A glutamate set among three histidines, the signature of a zinc protease, marked the target site on the Peptidase M12B domain of the zinc metalloproteinase/disintegrin from Bitis gabonica. An 83-residue minibinder was varied against this site. All structures and changes in binding were computed, not measured.

Target sequence: RHIELVIVADHGMVMKHNGDLTAVRTWLHQIGNNLNVMFADLNIRITMAGLEMWSEKDLIDIQSAASETLRLFGEWRERYLLNRRMHDNAQLLTTVNLDGDTVGLAYVGGMCDPKNSVGIVQDHSRIAREVAATMAHELGHNLGMAHDGNQCNCGANGCVMSEEIIERTSYQFSDCSKEEYRTFLDNHNPQRILNEP

Starting binder: QAERYRFTEAQRERRRRAQRAYRRFKGGDADADDLRQELKKLLQFRKRQGKQVKVGDDKVVTIEDLANMSEAQLRELLRDMAQ

Backbone model:
Amino acid sequence: RHIELVIVADHGMVMKHNGDLTAVRTWLHQIGNNLNVMFADLNIRITMAGLEMWSEKDLIDIQSAASETLRLFGEWRERYLLNRRMHDNAQLLTTVNLDGDTVGLAYVGGMCDPKNSVGIVQDHSRIAREVAATMAHELGHNLGMAHDGNQCNCGANGCVMSEEIIERTSYQFSDCSKEEYRTFLDNHNPQRILNEP
Amino acid sequence: QAERYRFTEAQRERRRRAQRAYRRFKGGDADADDLRQELKKLLQFRKRQGKQVKVGDDKVVTIEDLANMSEAQLRELLRDMAQ
Repeated sequence: RHIELVIVADHGMVMKHNGDLTAVRTWLHQIGNNLNVMFADLNIRITMAGLEMWSEKDLIDIQSAASETLRLFGEWRERYLLNRRMHDNAQLLTTVNLDGDTVGLAYVGGMCDPKNSVGIVQDHSRIAREVAATMAHELGHNLGMAHDGNQCNCGANGCVMSEEIIERTSYQFSDCSKEEYRTFLDNHNPQRILNEP
Repeated sequence: QAERYRFTEAQRERRRRAQRAYRRFKGGDADADDLRQELKKLLQFRKRQGKQVKVGDDKVVTIEDLANMSEAQLRELLRDMAQ
């Protein structure tokens, strides 16, 4: 299975790297590499269909209200990004502090939907693995996964779908997440991610 | 519909402290010694939570390293911690 992903770095990300687009691209590739480690257990390959960098200015009104930012990003993705570039999902990586102690937000079960196959992720750590775990969490929501409960088993690793950020050396989708993903596939039959590139 | 993923209270407190320091020092009025002292406090707080600050090639920043950093390096570190 494949997910063709576009990561969109907002203008704040570009400025965080002093306008150095090569540095931003390197950071985004590190995130993508870590995503593939985490998704391997689901037999999913994350293919980087594109890296978008808002080098001049933000192309949506990024707000601390996470739900508004997610909505605007989904609308922008549907209207503009899908017309330029074929992809399954888009994730916004932002430097903006989101309200309510929010590090990420995503529509549950939205994968491959034109408007809802999106998430937003705060660039909250200098460790690429930790930002990647947050992005994997939002992708997991897009794939129909809920937050893990106490009964969910991730072995010795951090649970990707935990309710709050976990700082660990490795991350794994729980048995609960795997079952919820299987249920999502059975109910939605998403042809794009079931097909090879 | 949409589901939120949240910081822990410990992470939130680290971020709040670093952001307050960043706002205090981003105007450029304080000297490097004041900046070093504030960064020392931020590193000590993170160390009490079992956390490290890393730069570049995963090199851990120690309190002793602060004495050898330029003002520009100290400001970059504070900006990074305030993220």

The binder began with its first strand lying along the site, hydrogen bonded to the target's backbone. Its Tyr5 nestled among target residues including Val103, Thr134, His137 and Ile165, while Asp80, on its fourth helix, paired with the target's Arg126. Each mutant was made from, and compared with, the best design up to that point, called the reference.

Q1M+R12Q had a favorable predicted effect on binding, and the mutant became the reference. At the binder's tip, Met1 kept the backbone hydrogen bond to target Val108. In the first helix, Gln12 replaced a salt bridge to target Asp101 with a hydrogen bond. That charge pair was apparently dispensable, though neither substitution could be credited alone.

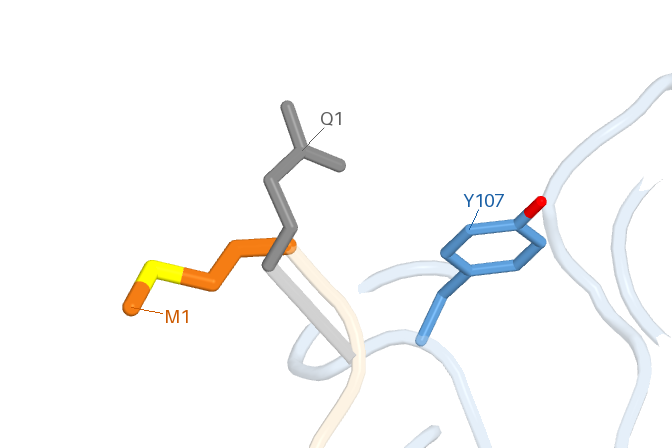
Q1M beside target Tyr107, with the old side chain gray, the new one orange and the target blue. These views use one predicted model apiece and draw its polar contacts as dashes; the text goes by what most predictions agree on, which may be fewer bonds.

With the reference as the baseline, A2Y+F7D+R15H sharply lowered predicted affinity. The mutant could not be placed reliably on the target. Binder Ala2 had rested on target Leu105 and Tyr107, Phe7 on a patch including Val103 and Ile165, and Arg15 had hydrogen bonded to Asn97 and Gln122. Putting a carboxylate in place of the phenyl ring was plausibly costly, but any of the three substitutions could have contributed.

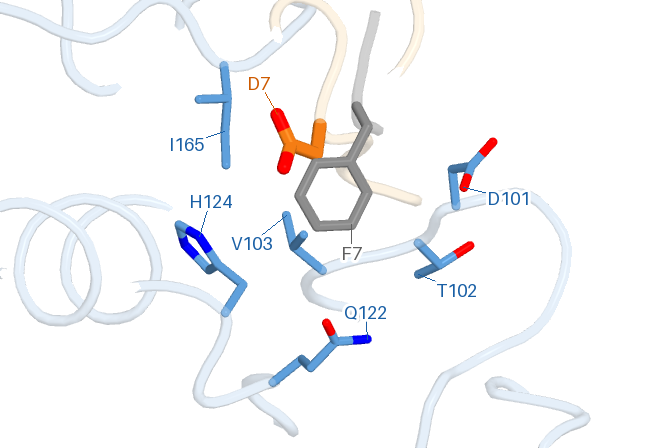
F7D with target Asp101, Thr102, Val103, Gln122, His124 and Ile165.

Mutant E3D+R6V had lower predicted affinity than the reference, and its position was uncertain. In the binder's strand, Glu3 had lain against target His141 and His147 and bonded to the backbone of Ala106, while Arg6 bonded to that of Ile165. Shorter side chains may have supported this arrangement less well.

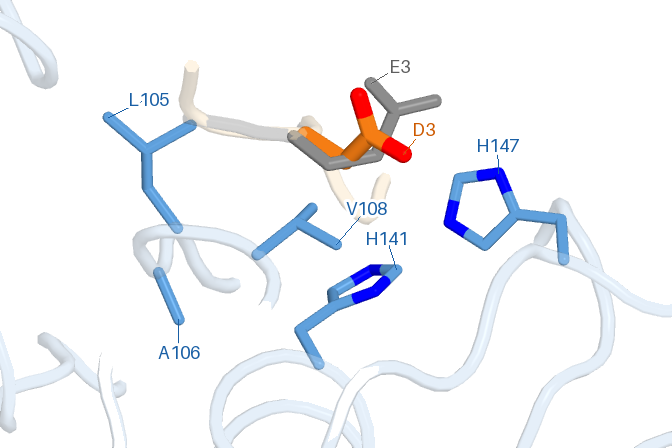
E3D with target Ala106, Val108, His141 and His147.

For the Y5K mutant, the predicted strength of binding shrank greatly, and no dependable arrangement emerged. Binder Tyr5 had joined backbone hydrogen bonds to target Val103 and Gly104 with packing against Thr134, His137 and the loop from Glu163 to Ile165. A flexible, charged lysine probably could not fill the space of the aromatic ring.

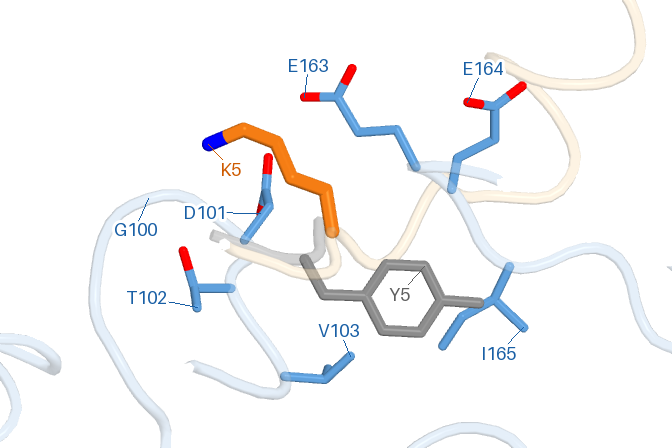
Y5K between target residues Gly100 to Val103 and Glu163 to Ile165.

Introduced into the binder's strand, R4N was a setback for predicted binding and left the complex poorly defined. Arg4 had both touched and hydrogen bonded to target Thr102. Asparagine can also donate hydrogen bonds, but it may have lacked the reach.

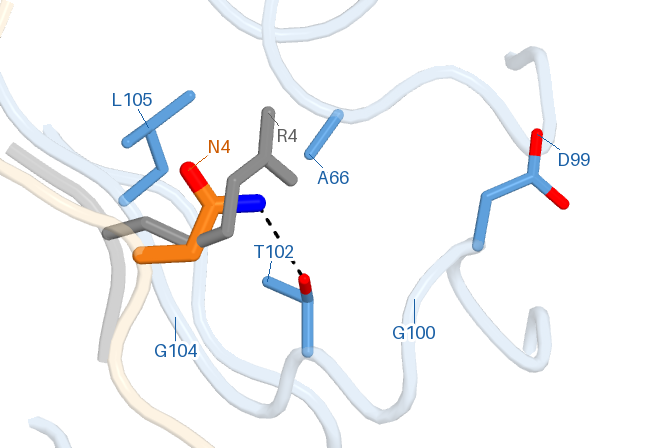
R4N with target Asp99, Thr102 and Leu105.

Predicted target engagement with V55D was comparable to the reference, and the substitution was not kept. Val55, in a binder loop, had only grazed target Arg126. Asp55 formed a hydrogen bond to it involving the backbone, but no salt bridge despite the opposite charges.

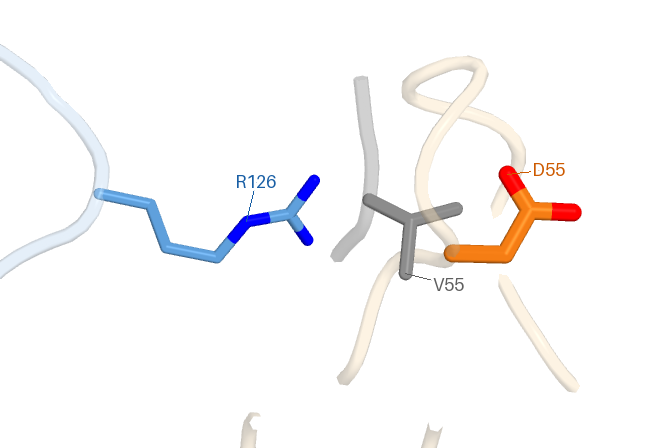
V55D near target Arg126, with the old binder laid onto the new pose.

R6Q had an unfavorable computed effect on binding, and the mutant found no trustworthy placement. The contact made by binder Arg6 had been a backbone hydrogen bond to target Ile165, which glutamine could equally supply, so the contacts did not explain the loss.

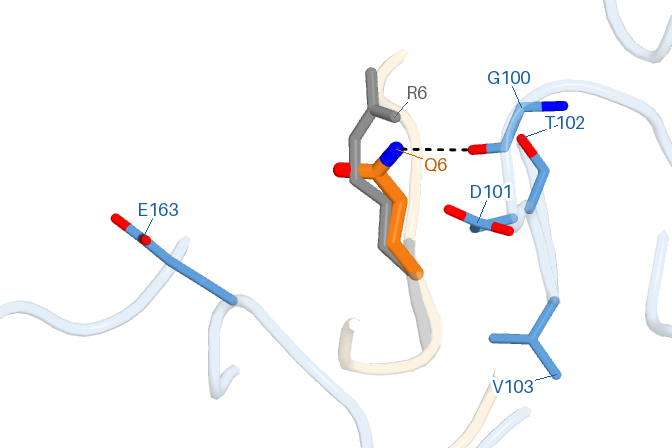
R6Q with target Gly100 to Val103 and Glu163.

Against the reference, G56D raised predicted affinity and was carried forward. Gly56, in a binder loop, had made no lasting contact, and Asp56 merely brushed target Ile127. However, binder Asp57 gained a salt bridge to target Arg129, and binder Ala82 a backbone hydrogen bond to target Asn97. Replacing a flexible glycine may have helped by settling the loop and positioning its neighbor.

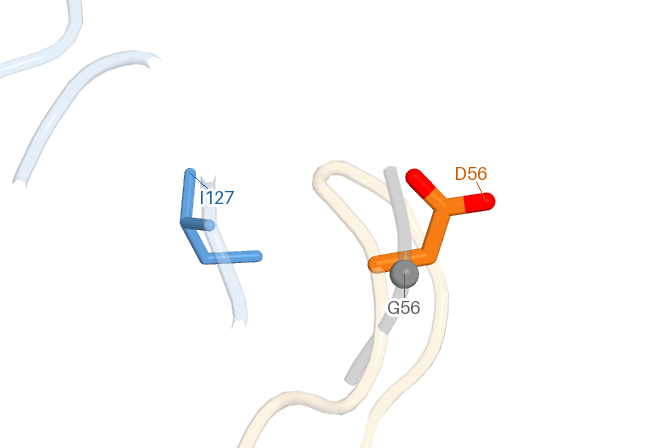
G56D beside target Ile127.

Mutant Q19V+D80E had far lower predicted affinity than the reference and could not be positioned with confidence. Binder Gln19 had scarcely reached target Asn97, whereas Asp80 had lain against target Arg126 in a salt bridge. The longer glutamate may have upset that geometry, or the branched valine may have weakened the first helix.

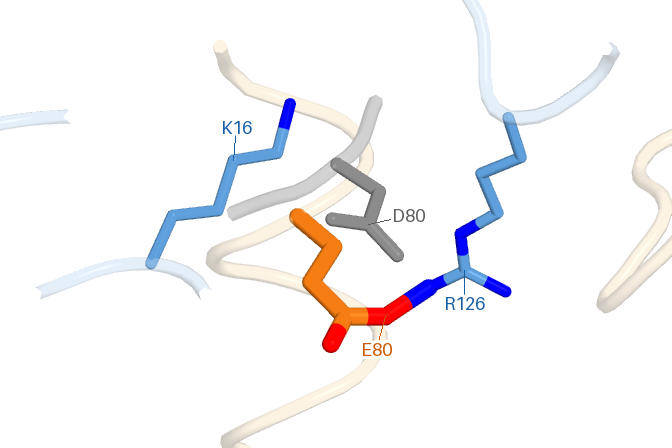
D80E with target Lys16 and Arg126.

For F7Y+D57N, the predicted strength of binding fell. Binder Tyr7 retained much of the phenylalanine's packing and added a hydrogen bond to target Gln122. Neutral Asn57, however, lost the salt bridge to target Arg129, and binder Ala82 let go of target Asn97. The missing charge pair was a plausible cause, although the tyrosine was never tested alone.

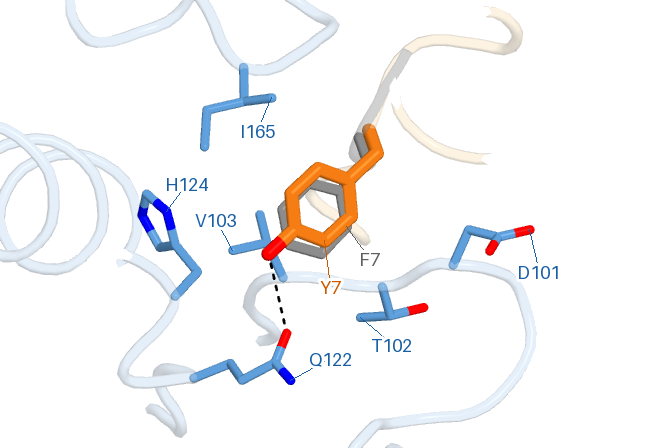
F7Y with target Asp101, Val103, Gln122, His124 and Ile165.

Introduced into the binder's second helix, K47R was neutral for predicted binding and was not retained. Neither side chain held a steady contact with the target, and the positive charge was conserved.

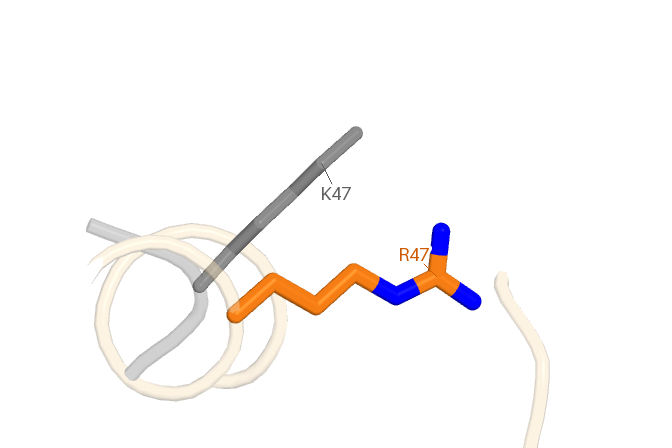
K47R, with no target residue close enough to be drawn.

Modelled target engagement improved with V55W, which entered the reference. Where valine had skimmed target Arg126 and Ile127, Trp55 packed against Arg126 and made a backbone hydrogen bond to it. Aspartate had made such a bond without benefit, suggesting that the broad indole ring was what helped. Binder Asp80 also gained a salt bridge to target Lys16, although binder Lys54 now lay near the similarly charged target Arg129.

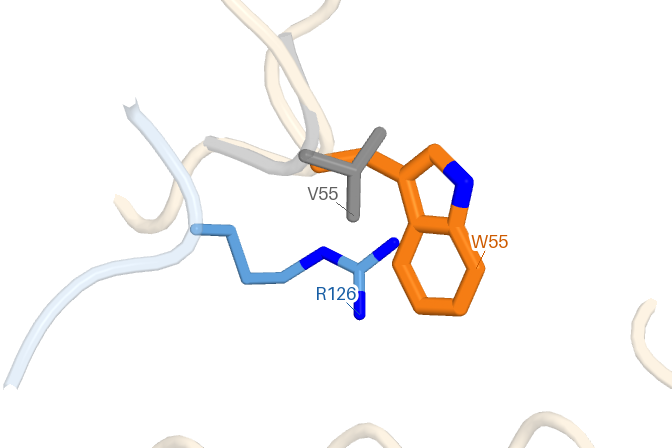
V55W beside target Arg126.

The predicted effect of E76R on binding was strongly unfavorable. Glu76, on the binder's fourth helix, had formed a salt bridge with target Arg126, whereas Arg76 made no stable contact. Binder Trp55 lost its hold on Arg126 too, and a new salt bridge from binder Asp56 did not compensate. Reversing the charge probably disturbed the whole cluster around this target arginine.

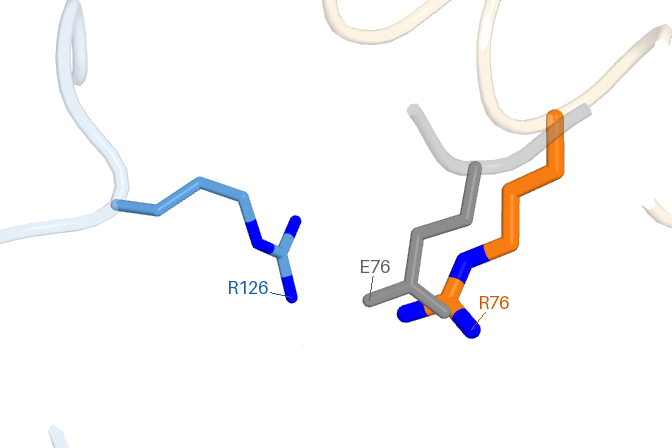
E76R near target Arg126.

Relative to the reference, E9P+L43I+K54Q raised predicted affinity, and all three substitutions were kept. Binder Gln54 still packed against target Ile127 but no longer placed a positive charge near Arg129. In the binder's first two helices, Pro9 now lightly touched target Glu164, and Ile43, like the leucine, stayed out of the interface. Binder Arg4 gained a salt bridge to target Asp99, and binder Gln11 and Arg46 engaged target Glu167, while Phe7 lost contact with target Ile165. Relief of repulsion was a reasonable explanation, but no mutant isolated it.

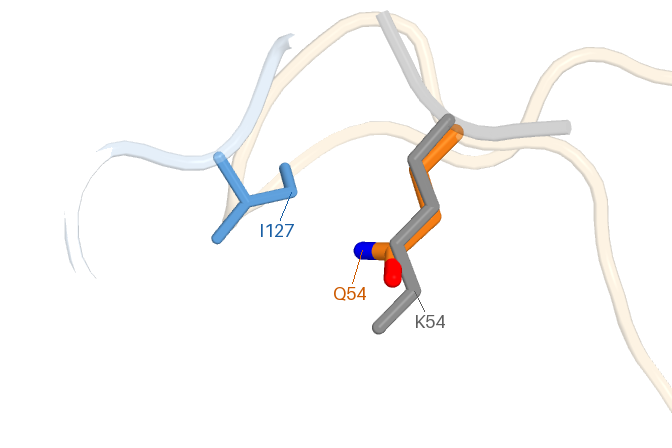
K54Q beside target Ile127.

Mutant A2W+Q54L had much lower predicted affinity than the reference. Binder Trp2 extended the alanine's contacts with target Leu105 and Tyr107 to target Ser67 and Leu70, and Leu54 remained on target Ile127. Yet the salt bridges from binder Arg4 and Arg46 to target Asp99 and Glu167 disappeared. The bulky ring may have shifted the strand, though its effect could not be separated from the leucine's.

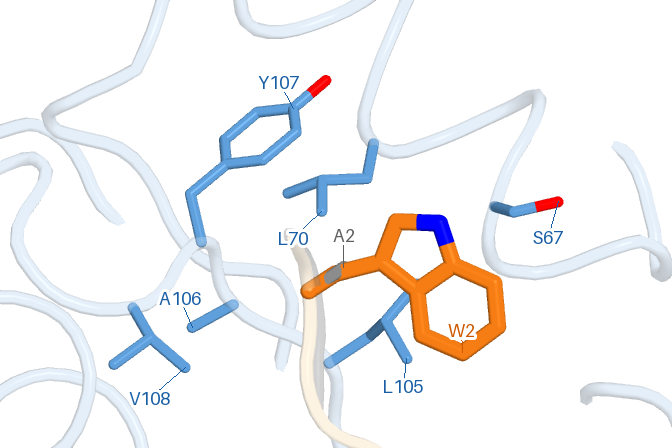
A2W with target Ser67, Leu70, Leu105 and Tyr107.

For E3M+R4K+Q12M, the computed strength of binding declined. Both methionines preserved the contacts of the residues they replaced. Binder Lys4 gave up the arginine's bonds to target Asp99 and Thr102 in exchange for a salt bridge to Asp101 and a backbone hydrogen bond to His147. Binder Arg46 also parted from target Glu167. Lysine may have been an incomplete substitute for the forked guanidinium group, which can bond in several directions.

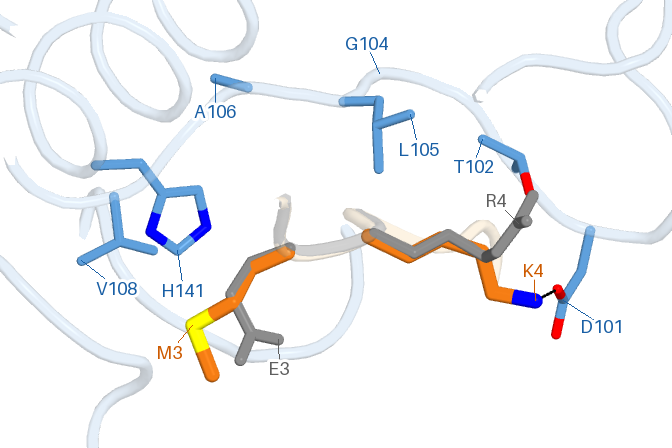
E3M+R4K with target Asp101, Thr102, Leu105, Val108 and His141.

Introduced together, E3L+R79Y+D80K were a large setback for predicted binding. Binder Leu3 kept the glutamate's contacts, but in the fourth helix Tyr79 lost the packing against target Lys16. Binder Lys80 exchanged salt bridges to target Lys16 and Arg126 for a like charge beside Arg126, and those from binder Arg4 and Arg46 vanished as well. The pattern suggested that this basic patch needed acidic partners, though the charge reversal was not tested alone.

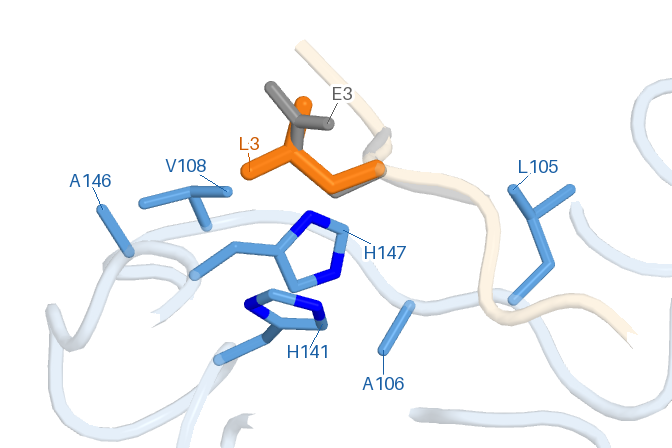
E3L with target Ala106, Val108, His141 and His147.

Predicted target engagement with Q19N stayed close to the reference, which was left unchanged. Both amides, on the binder's first helix, made only glancing contact with target Asn97. The salt bridge from binder Arg4 to target Asp99 was lost at no evident cost, so its loss alone was unlikely to explain the earlier declines.

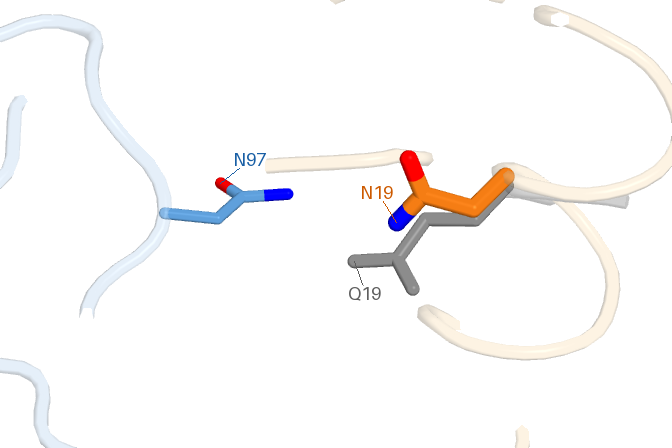
Q19N near target Asn97.

The best design therefore carried Q1M+E9P+R12Q+L43I+K54Q+V55W+G56D. It was predicted to bind far better than the start, with a confidently modelled interface.

Final binder: MAERYRFTPAQQERRRRAQRAYRRFKGGDADADDLRQELKKLIQFRKRQGKQVQWDDDKVVTIEDLANMSEAQLRELLRDMAQ

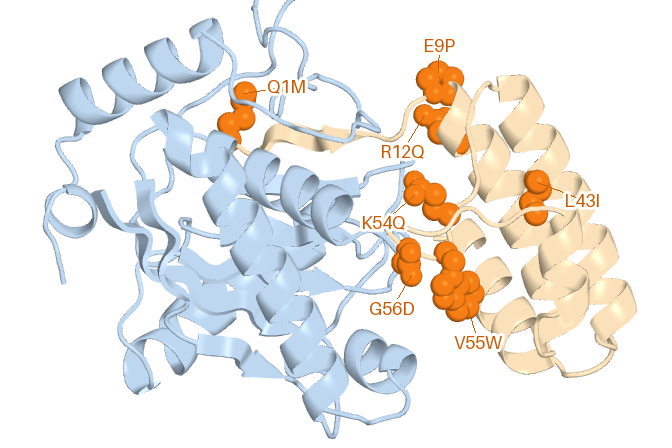
The final complex, with the target pale blue, the binder pale orange and the side chains that differ from the start as orange spheres.

Overall, the predictions favored a binder strand paired with the target's backbone, with aromatic Tyr5 seated against target His137 and Ile165 and an arginine on each side, at positions 4 and 6. Small Ala2, acidic Glu3 and nonpolar Phe7 were also best left alone, although they were changed only in combinations. Beyond the strand, the predictions favored acids facing the target's basic residues: binder Glu76 and Asp80 at target Arg126, Asp80 also at target Lys16, and binder Asp57 at target Arg129. In the binder's loop they preferred a broad ring at 55 and aspartate over glycine at 56, and were consistent with a neutral polar residue at 54. They weighed against lysine at 5, shorter side chains at 4 or 6 and a positive charge at 76, and less certainly against a positive charge at 80 or a bulky ring at 2.